# An antibody Fv against a response regulator receiver domain

The target was a response regulator receiver domain-containing protein from Bacteroidota, possibly a single domain of a longer chain. Its site comprised a strand, the adjoining loops and two helices. The binder was an antibody Fv, numbered here sequentially along each chain.

Target sequence: MKRKLNSILLVDDDPDDNFYHQIVINKMNMVNQIDIAANGIEALAYLKKEECVAPDIIFLDLNMPKMNGWEFLEEYKHLGISVKAKVLIVILTTSANPDDIKRAKEIEDVTGFETKPLTKELLREILEQHFQDYL

Starting design: VH: QVQLQQSGPELVKPGASVKISCKASGYTFTRYAISWVKQRPGEGPEWIGRIDPKDGGTSSTGKFKDKATLTADKSSNTAYIHLSSLTSEDSAVYFCARDHITFGLDYWGQGTTLTVSS VL: DIQMTQSPASLSASVGEAVTITCRLSENVNGWLAWYQQKQGKSPQLLVYRASFLNEGVPSRFSGSGSGTQFSLKINSLQPEDFGTYYCQHYFDDPLTFGGGTKLEIK

Predicted structure:
């Protein structure tokens, strides 16, 4: 029996995207839990809970109210190693313009950069590349 | 299954032009860029440039700016490299590769051998 | 352009040995570095991306490491199918550049 990922955190303010991505992830039947943060503030609060087990993957939208994806990443870099050590941050956004790609590559905590939608094919590629033992 | 299928070998005279094709299958063509790479015998790979099939945008090295023109046809899922004013220095194997922002050049075509001889 | 210096240029080793190939860069690429294996007459194949992540299907005897301007590819317990040429390549910024290669021959 193959292991499941513990959790995926979706950081995105768009309820339609969150709904669609939950369907895609759930169809893979490879993750025990999907959590949602509507902005960077909620995502940081999630990660700072004493009882939090760090997610395996954070799918991070860049454009969000209150605290956008870039502002989240700035605060995230100051979190402790026990929170960050096994977390993959994948930017998942509607825009793949060259300036955003270059900016993302300059941020140490960012593992990857993808455009929406998170299709079944894309999710499978990410899991096969990073979590080969779970498949 | 992702595949990049390139056109066959080319034997051409100096001064001529050639167009090499790279047909993509097994993924959504417009989702990822296509890079082109030159490799002369006994040498390492050399990046020529990339094309974004979604909008036709390109980036390339200055060395190849006047040598190579990159295009893509969304209707046929095919990327092309057009090489002009050929010399013996252009004799090489030319590869296309899927250019994934995160994974790098993750799938490669089989290569197209170009021979420029008088 | 980001200069990439790969060492050694060639290497001969026995099956079962471990080898390490090094790539030094003129600029920090923030870990946006890949390793490729190329068999003679074939296209390169991706082994490692983002400095340390194995591509799908790559055996666990391969590992990538490094940060800043220095990166390494390690192959533990060499197998006969590992001979060929290995290239590092950055994809931090355009233009993409490759190292000069390391030819690995099995004794």
């Amino acid at each position: 029996m193959k292991r499941k990922l513990n959790s995926i955190l979706l950081v995105d303010d768009d309820p339609d995207d969150n709904f669609y991505h939950q369907i895609v992830i759930n169809k893979m039947n490879m993750v025990n839990q999907i959590d949602i943060a509507a902005n960077g503030i909620e995502a940081l609060a999630y990660l700072k809970k004493e009882e939090c087990v760090a997610p395996d993957i954070i799918f991070l939208d860049l454009n969000m109210p209150k605290m956008n994806g870039w502002e989240f990443l700035e605060e995230y870099k100051h979190l402790g190693i026990s929170v960050k050590a096994k977390v993959l941050i994948v930017i998942l956004t509607t825009s793949a313009n060259p300036d955003d790609i270059k900016r993302a590559k300059e941020i140490e905590d960012v593992t990857g950069f993808e455009t929406k939608p998170l299709t079944k094919e894309l999710l499978r590629e990410i899991l096969e590349q990073h979590f080969q033992d779970y498949l | 299954q992702v595949q990049l299928q390139q056109s066959g070998p080319e034997l051409v005279k100096p001064g001529a032009s050639v167009k090499i094709s790279c047909k993509a299958s097994g993924y959504t063509f417009t989702r990822y860029a296509i890079s082109w790479v030159k490799q002369r015998p006994g040498e390492g790979p050399e990046w020529i440039g990339r094309i974004d099939p979604k909008d036709g945008g390109t980036s390339s090295t200055g060395k190849f700016k006047d040598k190579a023109t990159l295009t893509a046809d969304k209707s046929s899922n095919t990327a092309y490299i057009h090489l002009s004013s050929l010399t013996s220095e252009d004799s090489a194997v030319y590869f296309c590769a899927r250019d994934h922002i995160t994974f790098g050049l993750d799938y490669w075509g089989q290569g197209t051998t170009l021979t420029v001889s008088s | 352009d980001i200069q990439m210096t790969q060492s050694p240029a060639s290497l001969s080793a026995s099956v079962g040995e471990a080898v390490t190939i090094t790539c030094r860069l003129s600029e920090n690429v923030n870990g946006w570095l890949a390793w490729y294996q190329q068999k003679q007459g074939k296209s390169p194949q991706l082994l490692v991306y983002r400095a340390s992540f194995l591509n799908e299907g790559v055996p666990s005897r391969f590992s990538g490491s490094g940060s800043g301007t220095q990166f390494s590819l390690k192959i533990n317990s060499l197998q006969p199918e590992d001979f060929g040429t290995y290239y590092c390549q950055h994809y931090f910024d355009d233009p993409l550049t490759f190292g000069g290669g390391t030819k690995l021959e099995i004794k």

All structures and outcomes here were computed, so every verdict reflects a predicted interface and none a measured affinity.

In the starting model, the heavy-chain CDR-H3 loop lay against the target's strand, G112 to T115, and reached E125 and Q129 on one helix. Light-chain CDR-L1 and CDR-L3 met K102, K105 and E106 on the other helix, while CDR-L2 covered T111, Q129 and H130. Each step mutated the working design, the best found up to then, and was judged against it.

## CDR-H1 and the light-chain aromatics

Step 1 introduced heavy-chain Y32H. Carrying it, the modelled complex appeared more stable, and the variant became the working design. The CDR-H1 tyrosine had only grazed the target's E114, L122 and E125, and histidine stayed just as loosely near the glutamates. A smaller polar ring may suit this acidic neighbourhood, but no new contact explained the gain.

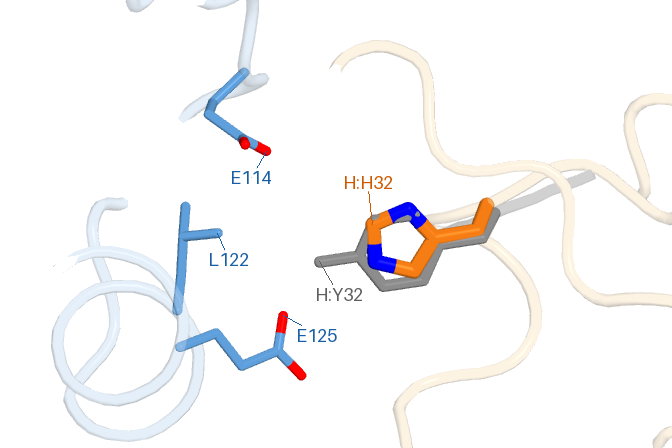
Heavy-chain Y32H near target E114, L122 and E125, with the old side chain gray, the new one orange and target residues blue, as in all close-ups. Only one of the repeated predictions is pictured each time, with dashes for its possible hydrogen bonds; a bond that most other predictions lack is treated as absent in the text.

In step 2, the model suggested that light-chain F53M/F92W left affinity lower than before, and the pair was dropped. F53 in CDR-L2 had rested against the target's L88, T111 and H130, whereas methionine only brushed H130. In CDR-L3, tryptophan kept the contacts of F92 with the target's K105 and E106 and added K102. The missing ring at position 53 was a plausible cause, although the paired change could not establish that.

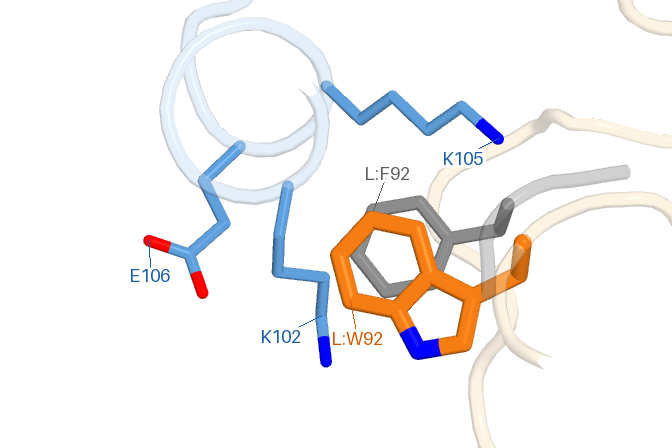
Light-chain F92W beside target K102, K105 and E106.

Step 3 tested light-chain W32D, which was predicted to be neutral for binding and was not kept. The CDR-L1 tryptophan had lain along the target's K105 and hydrogen-bonded to its backbone. With aspartate the Fv adopted a different pose, placing the new negative charge near the target's E125. The unchanged verdict therefore concerned another arrangement and did not show that the tryptophan was dispensable in the original one.

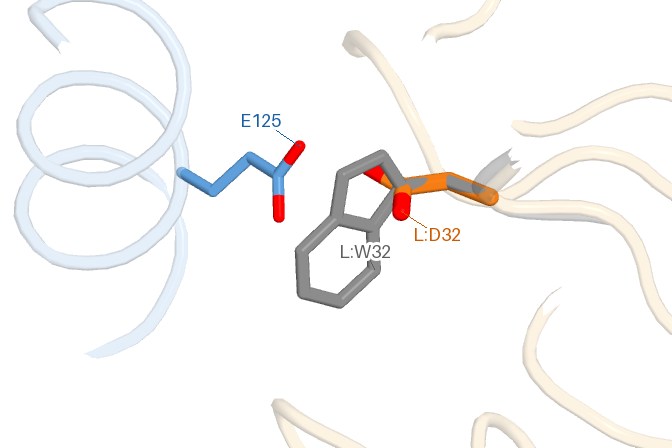
Light-chain W32D and target E125, with the old binder superimposed on the new pose.

Carrying light-chain Y49T in step 4, the modelled complex appeared about as stable as the working design, which stayed in place. This framework tyrosine had covered the target's Q129 and H130 and hydrogen-bonded to the Q129 backbone. Threonine hardly reached Q129, so the large ring seemed to contribute little on balance.

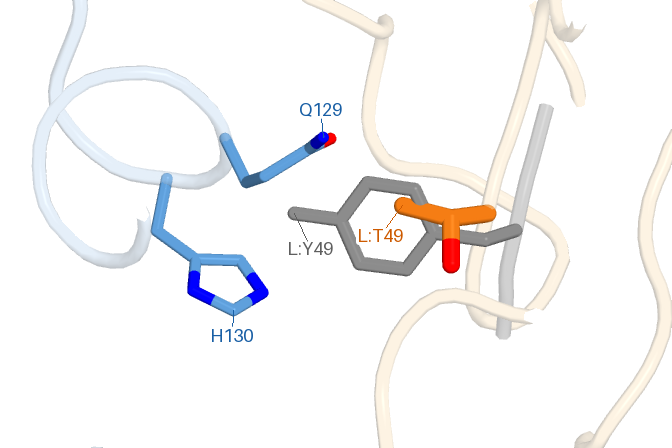
Light-chain Y49T beside target Q129 and H130.

For step 5, the model suggested that light-chain F92H lowered affinity, and it was discarded. Histidine still leaned on the target's K105 but exchanged close packing against E106 for a hydrogen bond. Lysine and glutamate have nonpolar stems beneath their charged tips, and covering these with a phenyl ring may have been worth more than an exposed polar bond.

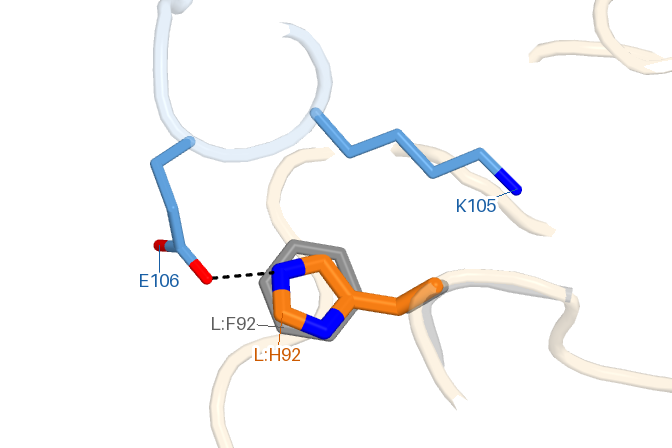
Light-chain F92H beside target K105 and E106.

Step 6 made light-chain F53L, which was predicted to destabilize binding and was set aside. Leucine lost the target's L88 and only skimmed T111 and H130. Because this mutation came alone, it suggested that hydrophobicity was insufficient here and that the patch needed the reach and flat face of a ring.

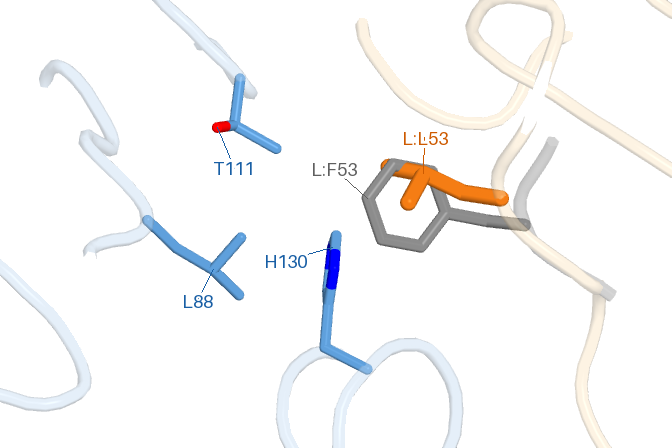
Light-chain F53L with target L88, T111 and H130.

With light-chain W32E/L54S in step 7, the modelled complex appeared less stable, and neither mutation was retained. As in step 3, the pose changed, and an acid near the target's E125 replaced the tryptophan's hold on K105. Serine also gave up the faint contacts of L54 with the target's Q129 and Q132. Charge repulsion may have contributed, but aspartate had met the same glutamate without a net penalty, so the cause remained uncertain.

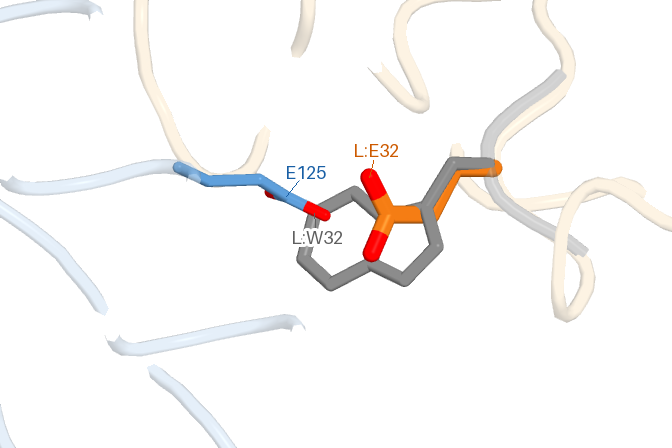
Light-chain W32E and target E125, with the old binder superimposed on the new pose.

## The helix bearing E125 and Q129

Step 8 combined heavy-chain F103Y with light-chain Y49N. The model suggested that they left affinity higher than before, and both entered the working design. In CDR-H3, tyrosine stayed against the target's Q129 but lost the phenylalanine's packing with E125. Asparagine replaced the broad cover of light-chain Y49 with a hydrogen bond to Q129, a natural pairing of amides. Heavy-chain H100 also switched its hydrogen bond from the target's E114 to E125. Neither mutation could be credited alone.

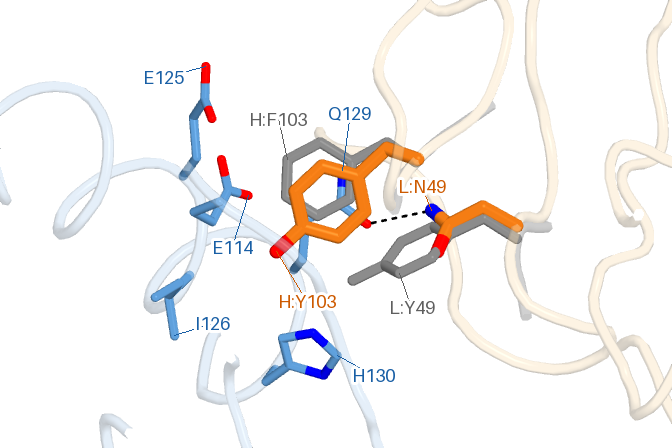
Heavy-chain F103Y and light-chain Y49N among target E114, E125, I126, Q129 and H130.

Step 9 paired the reversion heavy-chain Y103F with light-chain N55R. The predicted effect on binding was neutral, and the working design stood. Phenylalanine regained its contact with the target's E125, while heavy-chain H100 lost its bond to that residue. In CDR-L2, arginine gave up the asparagine's hydrogen bond to the target's Q129 and lay only loosely near Q129 and Q132. These gains and losses may have cancelled.

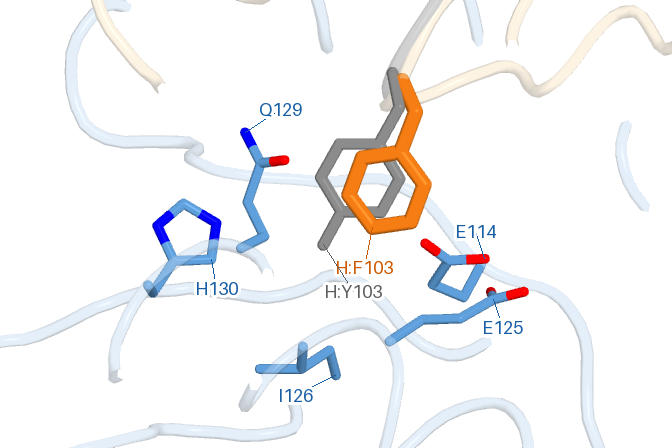
Heavy-chain Y103F among target E114, E125, I126, Q129 and H130.

Carrying light-chain N55R alone in step 10, the modelled complex again appeared about as stable, and the mutation was not adopted. This time arginine preserved the hydrogen bond to the target's Q129, with no evident benefit from its charge. Together with step 9, this implied that either aromatic ring could serve at heavy-chain position 103.

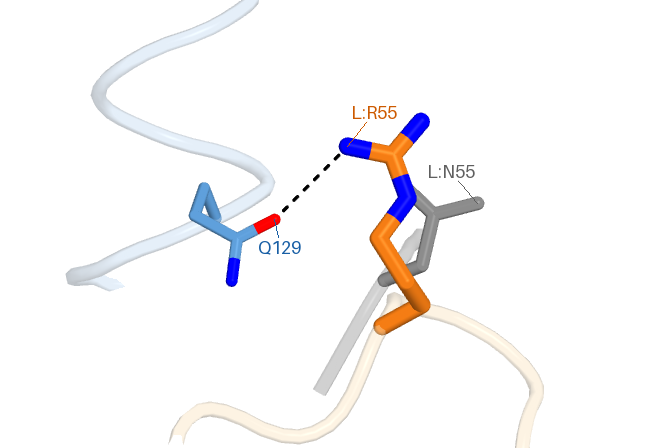
Light-chain N55R beside target Q129.

## The central strand and its surroundings

In step 11, the model suggested that heavy-chain K54R left affinity where it was, so lysine remained. This CDR-H2 residue had just reached the target's T94, and arginine just reached A96. Exchanging similar charges at the rim of the interface apparently mattered little.

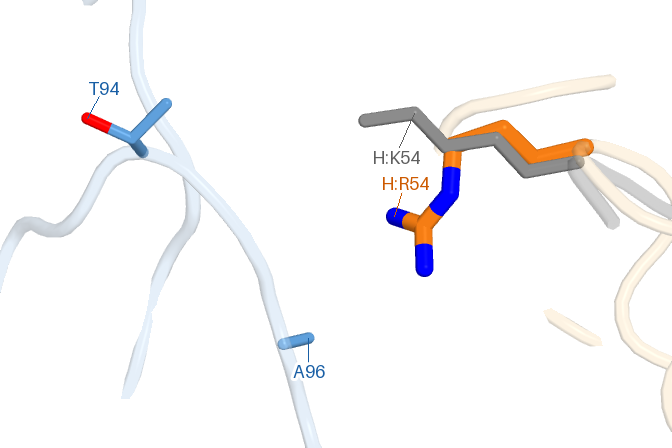
Heavy-chain K54R near target T94 and A96.

Step 12 introduced heavy-chain T102I, which was predicted to be strongly destabilizing and was rejected. The CDR-H3 threonine had sat against the target's G112 and hydrogen-bonded to the backbone of F113. Isoleucine kept the G112 contact but had no hydroxyl to offer the strand. Light-chain N49 also lost its bond to the target's Q129, and light-chain R50 its bonds to the V110 and T111 backbone, suggesting that the disturbance spread across both chains.

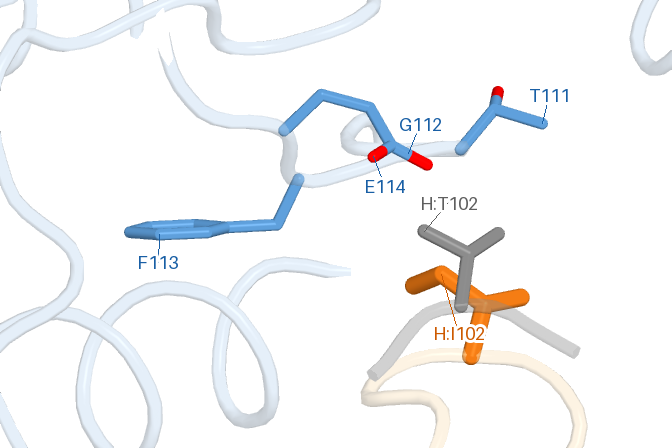
Heavy-chain T102I against target T111, G112, F113 and E114.

Carrying light-chain F53W in step 13, the modelled complex appeared more stable, and the mutation joined the working design. By this stage the phenylalanine made close contact only with the target's H130, whereas tryptophan spanned T111, Q129 and H130. A hydrogen bond to Q129 from the light-chain L54 backbone replaced the one from N55. The broader ring probably covered this patch better, consistent with the losses seen with leucine and methionine.

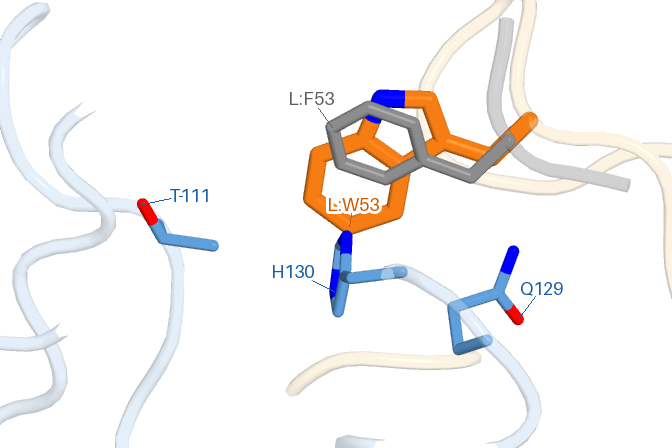
Light-chain F53W against target T111, Q129 and H130.

Step 14 returned to heavy-chain T102I on this new background. The model suggested that it left affinity far lower than before, and it was again rejected. Isoleucine now touched the target's T111, G112 and F113, yet the bond to the F113 backbone was missing, as were those from light-chain N49 to Q129 and from R50 to T111. Extra nonpolar contact apparently could not replace a small, well-placed hydroxyl.

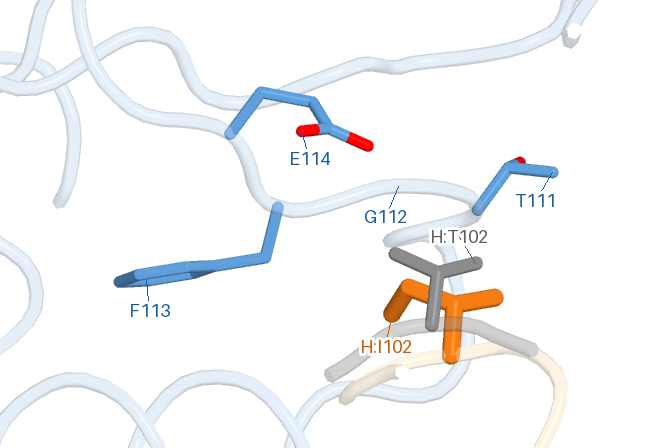
Heavy-chain T102I, on the new background, against target T111, G112, F113 and E114.

Step 15 tested heavy-chain Y103N, which was predicted to weaken binding and was not kept. In the current model, tyrosine lay against the target's Q129 and hydrogen-bonded to H130. The shorter asparagine did neither and only approached E125. Since phenylalanine had been tolerated, the ring's bulk probably mattered more than its hydroxyl.

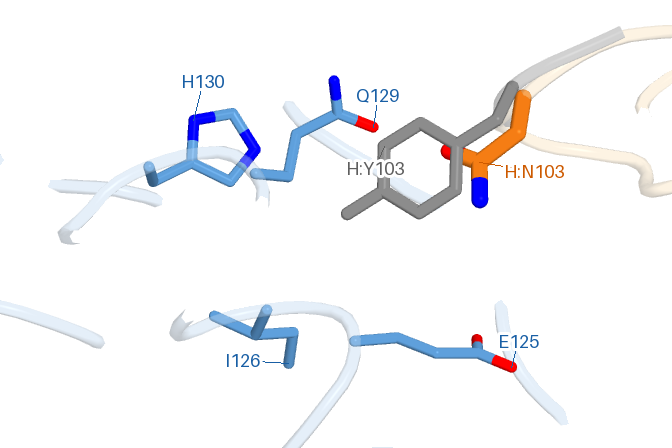
Heavy-chain Y103N near target E125, I126, Q129 and H130.

With heavy-chain T102Y and light-chain W53Q in step 16, the modelled complex appeared far less stable, and both were discarded. Tyrosine spread over the target's V110 to F113 without making the threonine's backbone hydrogen bond, and the same light-chain N49 and R50 bonds disappeared as in step 14. Glutamine kept no lasting contact where tryptophan had covered the target's T111, Q129 and H130. Earlier steps made both mutations suspect, but their shares could not be separated.

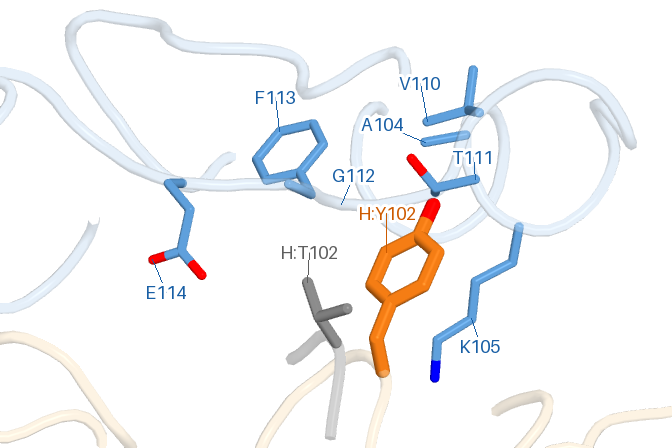
Heavy-chain T102Y among target A104, K105, V110, T111, G112, F113 and E114.

## The interface as a whole

The best design was that of step 13, carrying heavy-chain Y32H/F103Y and light-chain Y49N/F53W. It was predicted to bind far better than the starting design, and its interface was modelled with confidence.

Final design: VH: QVQLQQSGPELVKPGASVKISCKASGYTFTRHAISWVKQRPGEGPEWIGRIDPKDGGTSSTGKFKDKATLTADKSSNTAYIHLSSLTSEDSAVYFCARDHITYGLDYWGQGTTLTVSS VL: DIQMTQSPASLSASVGEAVTITCRLSENVNGWLAWYQQKQGKSPQLLVNRASWLNEGVPSRFSGSGSGTQFSLKINSLQPEDFGTYYCQHYFDDPLTFGGGTKLEIK

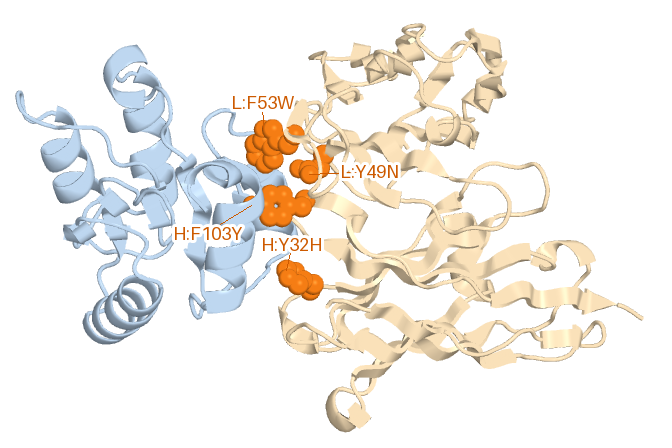
The final complex, with the target pale blue, the binder pale orange and side chains that differ from the start shown as orange spheres.

The predictions favored a small hydrogen-bonding side chain, threonine, at heavy-chain position 102, facing the target's G112 and F113 backbone. Around it they favored rings: tryptophan at light-chain 53 over T111, Q129 and H130, tyrosine or phenylalanine at heavy-chain 103 against Q129, and phenylalanine at light-chain 92 over K105 and E106. Histidine was preferred to tyrosine at heavy-chain 32, and asparagine at light-chain 49 was favored in combination with heavy-chain Y103. Salt bridges from heavy-chain R98 to the target's E125 and from light-chain D93 to K102 were present in both the starting and final models but went untested.

Heavy-chain 54 and light-chain 55 tolerated arginine without gain. The predictions argued against bulkier replacements for heavy-chain T102, against losing the ring at light-chain 53 or heavy-chain 103, and against histidine at light-chain 92. Keeping the modelled pose also favored tryptophan at light-chain 32, against the target's K105, since both variants with an acid there bound in a different arrangement.